Fitting a helical minibinder to a bacterial Single Cache domain

The site on this Single Cache domain-containing protein poses a problem of mixed chemistry. Its leucine, valine and tryptophan side chains lie among lysines, aspartates and small polar residues, much of the surface being loop. A binder has to cover the nonpolar groups without stranding the polar ones away from water. The structures and outcomes described here are all computed, with binding effects predicted from modelled interfaces rather than measured.

Target sequence: MSKIALRIIGLAAAMALSTTAFAQEVGTAAEAQALVKKAIAHYKAAGKDKACADFAGAGEYQFKDLYVFVQQLDGNMICHGKNPALNGKNLSGLKDSDGIAFVAQFIDLVKTKGSGWVDYKWVNAGTKKIEPKSSYVEKGDGETFIGAGIYKP

Starting minibinder, of 93 residues: MEKLSKEELLDELAKTLDFASGFDLANAEDLLIVIMQFDSIYKRVKDPETKKKIKEILEEMKEDAKNLDKFKDADEAKRKFRENVKKIIDLLK

The two are predicted to dock like this:
């Protein structure tokens, strides 16, 4: 067996595995909603510190392109599953590229209806672009809510 | 979206910079969050020529955020970001 044939076989095997690794599966609306409900139960059962650590780590709360965020009803970020620089900041005044005050909309929706979907634009860390997003938010334990979103094509 | 005076735009920009304190402005995600706030401010600019000039600066800032690995170091990237913020401020004075 020639050295060239071994290199071709190894490269083809790596490329075959890499093609599955190139395609990040996109989370669905149903998956985002289910993730939020699971995150609310976990936050209640495990408490803030344990739950926030789990939400930020690789595992069942970060799959496909989905992640969760936990906020207080005053707009303070308790823990963001993707960007810890947001933790402790009050986001109630934050606006997207179109001037939508989406955190204020989350808070209003949670207070008036308990849960729902909000459309806005947010940074996609994978593409390094500001992209359309829709997040499901739901009232959590105490004065909190939890959300997860999907990027829209 | 309701347009703002230059004084009101400068106030919104100052609030954005205060919010951004503690961000790593050599991190693409943090940088893009700040740029997103500037996009919101830009859309409220009344004067078409000022708006066009700010748009060009914002597109450069977004391109820089995609290419942070091409800067010599973090300090160079932060200096360029601050220079562009100053250009936007000067256009609103």
């Amino acid at each position: 067996m020639s050295k060239i044939a071994l290199r071709i076989i190894g490269l083809a095997a790596a490329m075959a595995l890499s093609t599955t690794a190139f395609a990040q599966e996109v989370g669905t609306a149903a998956e985002a909603q289910a993730l939020v409900k699971k995150a609310i139960a976990h936050y209640k059962a495990a408490g803030k510190d344990k739950a926030c650590a789990d939400f930020a780590g690789a595992g069942e709360y970060q799959f496909k392109d989905l992640y969760v965020f936990v906020q207080q009803l005053d707009g303070n970020m308790i823990c963001h599953g993707k960007n810890p620089a947001l933790n402790g900041k009050n986001l109630s005044g934050l606006k997207d590229s179109d001037g939508i005050a989406f955190v204020a909309q989350f808070i209003d929706l949670v207070k008036t209806k308990g849960s729902g979907w909000v459309d806005y634009k947010w940074v996609n860390a994978g593409t390094k672009k500001i992209e359309p997003k829709s997040s499901y938010v739901e009232k959590g334990d105490g004065e909190t809510f939890i959300g997860a979103g999907i990027y829209k094509p | 979206m309701e347009k703002l005076s230059k004084e009101e735009l400068l106030d919104e920009l100052a609030k954005t910079l205060d919010f951004a304190s503690g961000f790593d402005l050599a991190n693409a995600e943090d940088l893009l969050i700040v740029i997103m706030q500037f996009d919101s401010i830009y859309k409220r600019v009344k004067d078409p020529e000022t708006k066009k000039k700010i748009k060009e600066i914002l597109e450069e800032m977004k391109e820089d955020a995609k290419n942070l690995d091409k800067f010599k170091d973090a300090d160079e990237a932060k200096r360029k970001f601050r220079e562009n913020v100053k250009k936007i401020i000067d256009l609103l004075k």

The binder's second helix supplies most of the starting interface, with L32, I33 and M36 lying against the target around V123 and W122. Each trial alters the best design so far, called the reference, and is compared with it. All substitutions are in the binder.

Trial 1 combines D39P and K66R, and predicted affinity falls. In the second helix, D39 hydrogen-bonds to target S97, whereas proline only grazes it, and binder K43 also loses its packing there. In the third helix, arginine rests against target K128 where lysine sat near the like-charged K129. Proline's tendency to disrupt helices is a plausible cause, though the two substitutions are not separated.

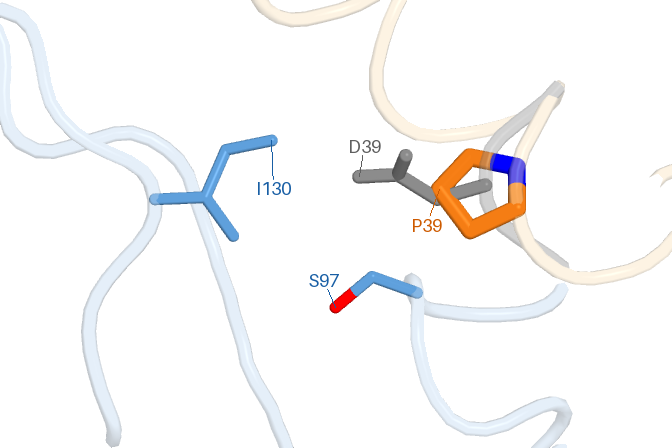
D39P near target S97 and I130, with the old side chain gray, the new one orange and target residues blue. Dashes in these pictures mark polar contacts in a single prediction; the discussion ignores those that don't recur across predictions.

Trial 2, I33T with K43Y, ranks lower. The smaller, more polar threonine keeps contact with target W122 but loses L86. Tyrosine lies along target S97, D98 and G99, giving up the lysine's hydrogen bond to the S97 backbone and its salt bridge with D98. Either loss could account for the result.

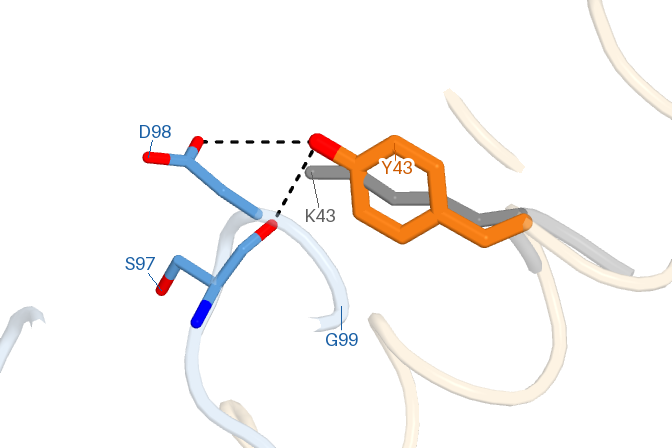
K43Y beside target S97, D98 and G99, with the old binder laid onto the new pose.

Trial 3 makes F19Q and F23L, and the design ranks lower. F19, in the first helix, covers target K89, L91 and L94 and makes a backbone hydrogen bond to K89; glutamine merely brushes N90, G93 and L94. In the following loop, leucine at 23 keeps target K89 but loses A85 and L86. Reduced nonpolar coverage is a likely explanation.

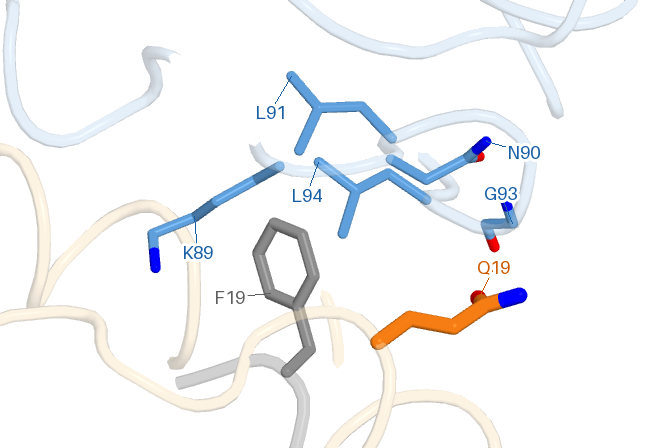
F19Q with target K89, N90, L91, G93 and L94.

In trial 4, Q37D lowers predicted affinity. Both side chains touch target L94 from the second helix, but only glutamine hydrogen-bonds to the backbone of K95. Aspartate is shorter and cannot donate a hydrogen bond, which probably explains a loss that new contacts from binder G22 and M36 do not offset.

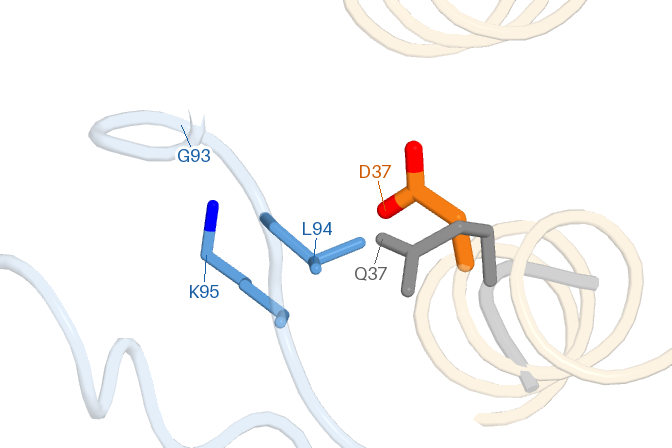
Q37D next to target G93, L94 and K95.

Trial 5 pairs F23Y with E29L and ranks about level. Tyrosine retains target L86 and K89 but not A85. Leucine at 29, in the second helix, keeps target N83 and trades V123 for A125. The exchanges bring no net benefit, and the starting design remains the reference.

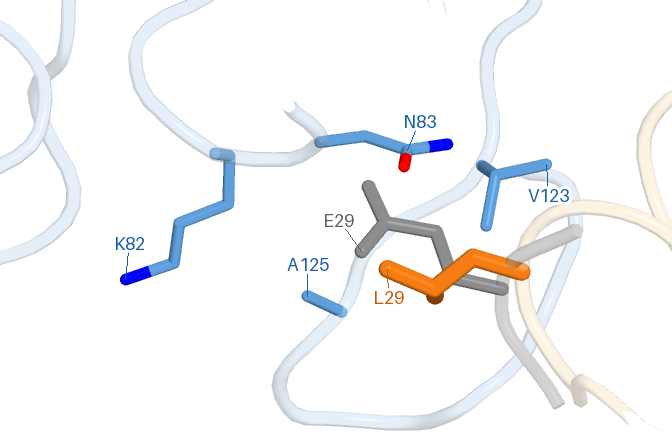
E29L among target K82, N83, V123 and A125.

With K15F and K66Q in trial 6, predicted affinity rises. K15, in the first helix, has no lasting contact with the target, while phenylalanine settles against G93 and L94. Glycine's lack of a side chain can let a flat ring approach the backbone closely. Glutamine at 66 removes a positive charge near target K129 and hydrogen-bonds to the K128 backbone. Binder E12, F19 and A28 also gain contacts, with target K95, L86 and K128 respectively. Added burial and relieved repulsion may both contribute, and the pair is carried into the new reference.

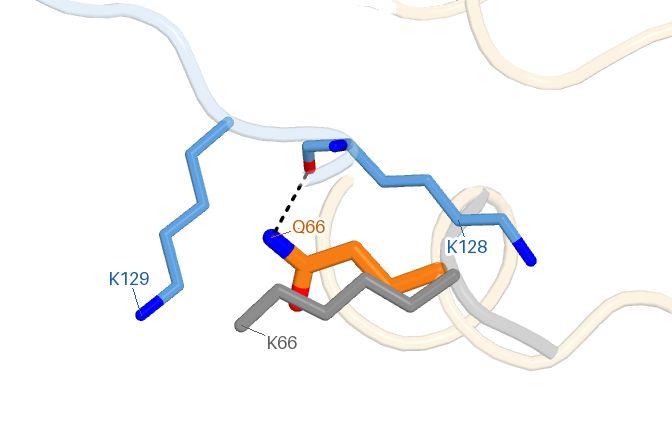
K66Q beside target K128 and K129.

Trial 7, D39E, leaves predicted affinity essentially unchanged. Glutamate still touches target S97 but loses the hydrogen bond, while binder S40 comes into contact with the same serine. That bond appears dispensable, at least with this compensation. The reference keeps D39.

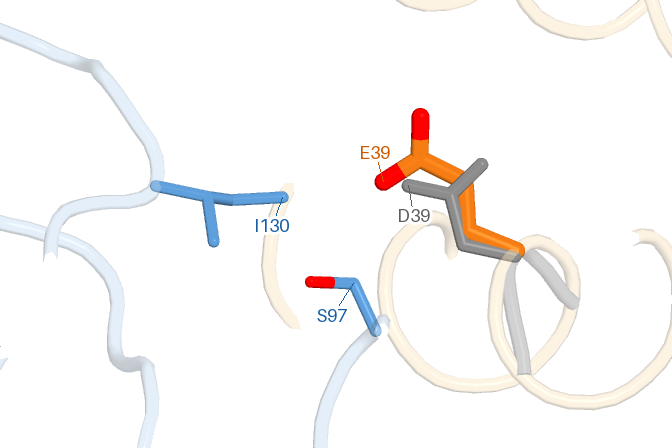
D39E with target S97 and I130.

Trial 8 introduces F15T and F19Y, and predicted affinity falls. Threonine makes no sustained contact where the ring covered target G93 and L94. Tyrosine holds target L91 and L94 but lets go of L86 and K89. The binder also shifts on the target, and E12 loses its contact with target K95. Uncovering G93 is a plausible cost, but the added hydroxyl at 19 may share the blame.

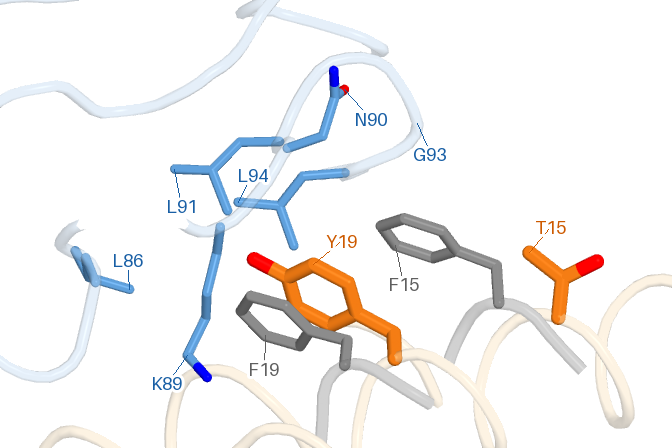
F19Y and F15T with target L86, K89, N90, L91, G93 and L94.

The design with G22E and D30Q, trial 9, ranks lower. Position 22, in the first helix, stays on the fringe of target K89, with glutamate also skimming A85. Glutamine at 30, in the second helix, preserves the hydrogen bond to target N83 and adds packing. These local contacts do not explain the decline, although binder E12, F23 and E29 lose their contacts with target K95, K89 and N83 respectively.

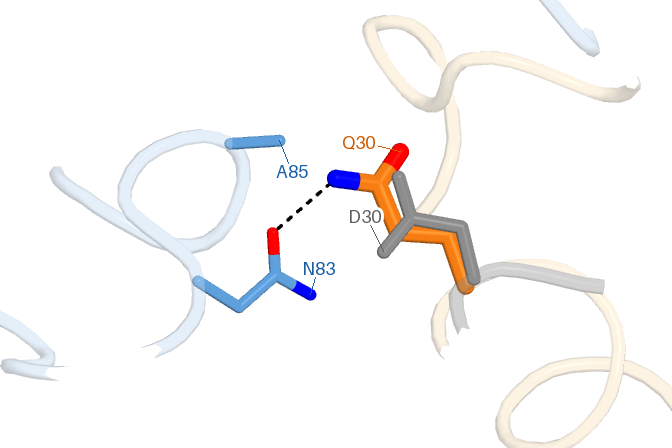
D30Q near target N83 and A85, with the old binder superimposed on the new pose.

Trial 10 makes F19L, and predicted affinity rises. Phenylalanine touches target L86, K89, L91 and L94, whereas leucine retains only K89, and binder I33 loses target V123. The contacts do not account for the gain. One possibility is that leucine, which is nonpolar and suits a helix, fits more easily one turn from the ring of binder F15. This design becomes the reference.

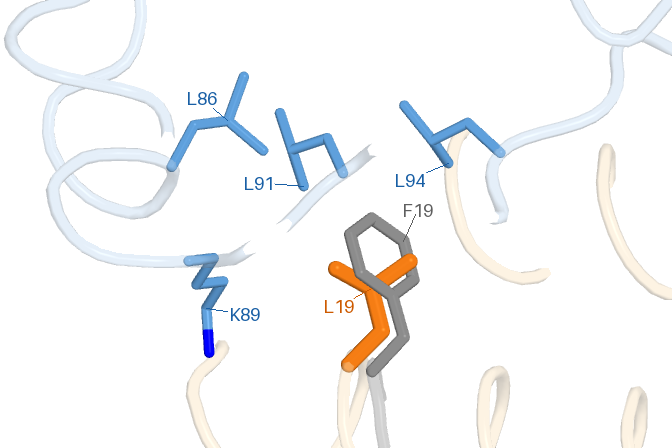
F19L with target L86, K89, L91 and L94.

Trial 11 swaps neighboring acids through E29D and D30E, with no appreciable change in rank. The shorter residue at 29 keeps target V123 and exchanges N83 for A125. The longer one at 30 gives up its hydrogen bond to N83 and rests against A85. Binder Q66 also trades its bond to the target K128 backbone for contact with K129, so neither hydrogen bond seems essential. The pair is not retained.

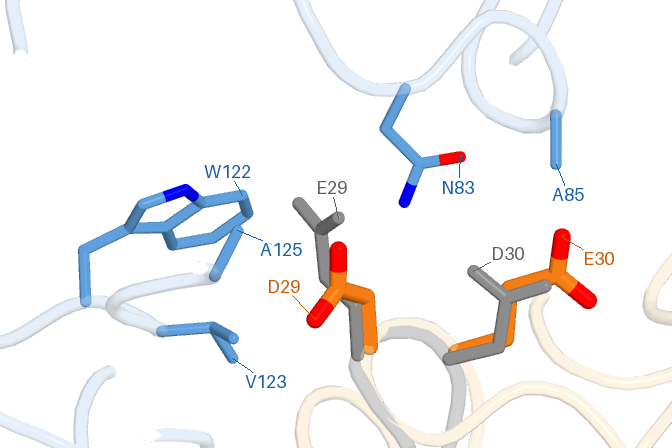
E29D and D30E with target N83, A85, W122, V123 and A125.

In trial 12, D30E alone ranks about the same as the reference. The hydrogen bond to target N83 again gives way to contact with A85. This suggests that the level result for the pair did not conceal a large effect at 30, and D30 stays.

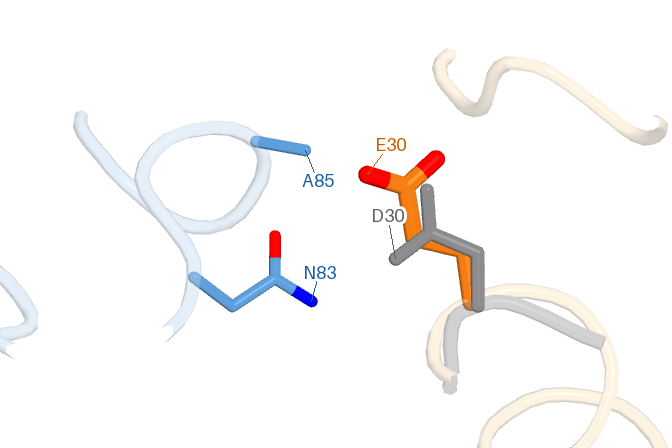
D30E beside target N83 and A85.

Trial 13 combines F15A and D39N, and predicted affinity falls steeply. Alanine, like threonine, fails to hold target G93 and L94, and binder E12 and F23 lose target K95 and K89 respectively. Asparagine stays against target S97 and hydrogen-bonds to its backbone. Since that contact survives, the missing ring is the likelier cause, although removing the charge at 39 may also matter.

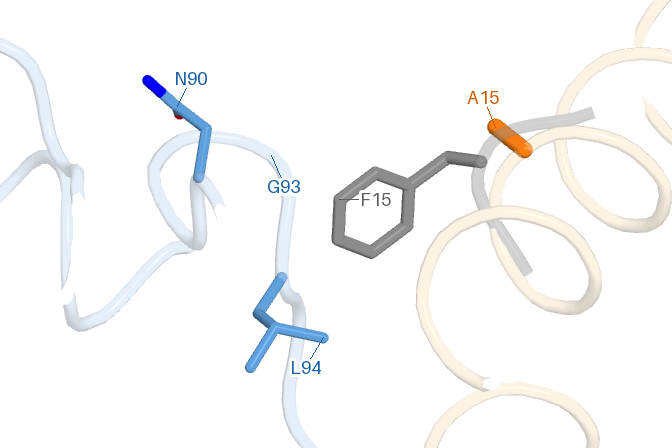
F15A with target N90, G93 and L94.

For F23L, trial 14, predicted affinity holds steady. Leucine has only glancing contact with target A85 and L86 and none with K89, while binder I33 moves against L86, perhaps compensating. This tolerance points to F19Q as the main cost in trial 3, though the reference has changed since then. F23 is kept.

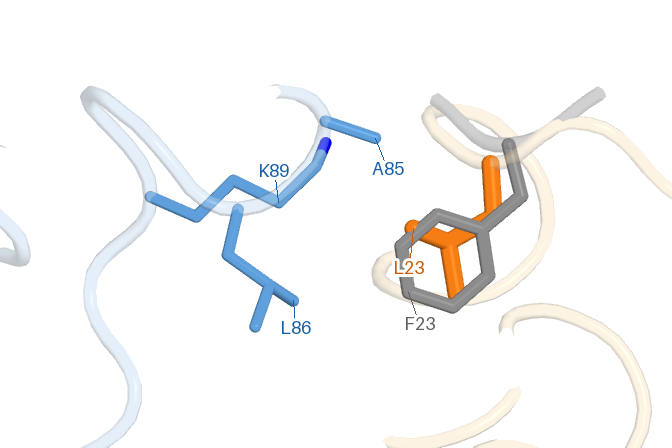
F23L near target A85, L86 and K89.

Trial 15, E29D alone, ranks level with the reference. Aspartate keeps target V123 and replaces the N83 contact with one to A125, as it does when paired with D30E. Either acid apparently suits this position, and the reference stands.

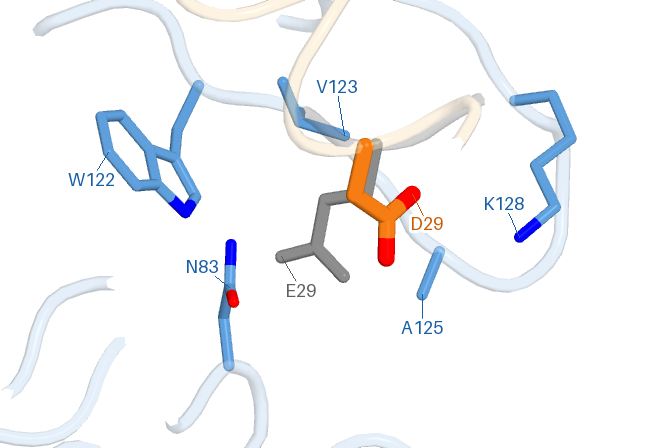
E29D with target N83, W122, V123, A125 and K128.

The best design overall comes from trial 10 and carries K15F, F19L and K66Q. It ranks higher than the start, and its interface is predicted with confidence.

Final sequence: MEKLSKEELLDELAFTLDLASGFDLANAEDLLIVIMQFDSIYKRVKDPETKKKIKEILEEMKEDAQNLDKFKDADEAKRKFRENVKKIIDLLK

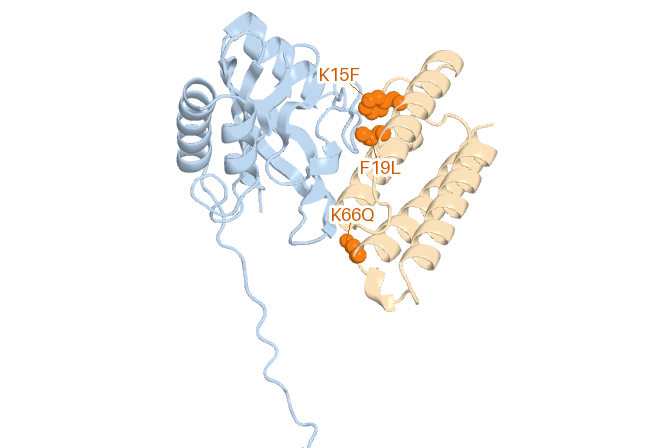
The final complex, with the target pale blue, the binder pale orange and side chains that differ from the start shown as orange spheres.

The predictions favor a binder that covers target G93 and L94 with a large nonpolar side chain, here F15, although that position is never varied alone. At binder position 19 they prefer leucine to phenylalanine, and designs with glutamine or tyrosine there rank lower. Binder L32, I33 and M36 form a nonpolar center against target F102, W122, V123 and I130, though only I33 is tested. Around it, the predictions favor a glutamine at 37 that reaches the target K95 backbone. They are also consistent with a lysine at 43 facing target D98 and a neutral residue at 66 beside target K128 and K129. Binder positions 23, 29, 30 and 39 accept conservative substitutions. The changes to avoid on this evidence are aspartate at 37 and, less certainly because they come in pairs, small residues at 15, threonine at 33, proline at 39 and loss of the positive charge at 43.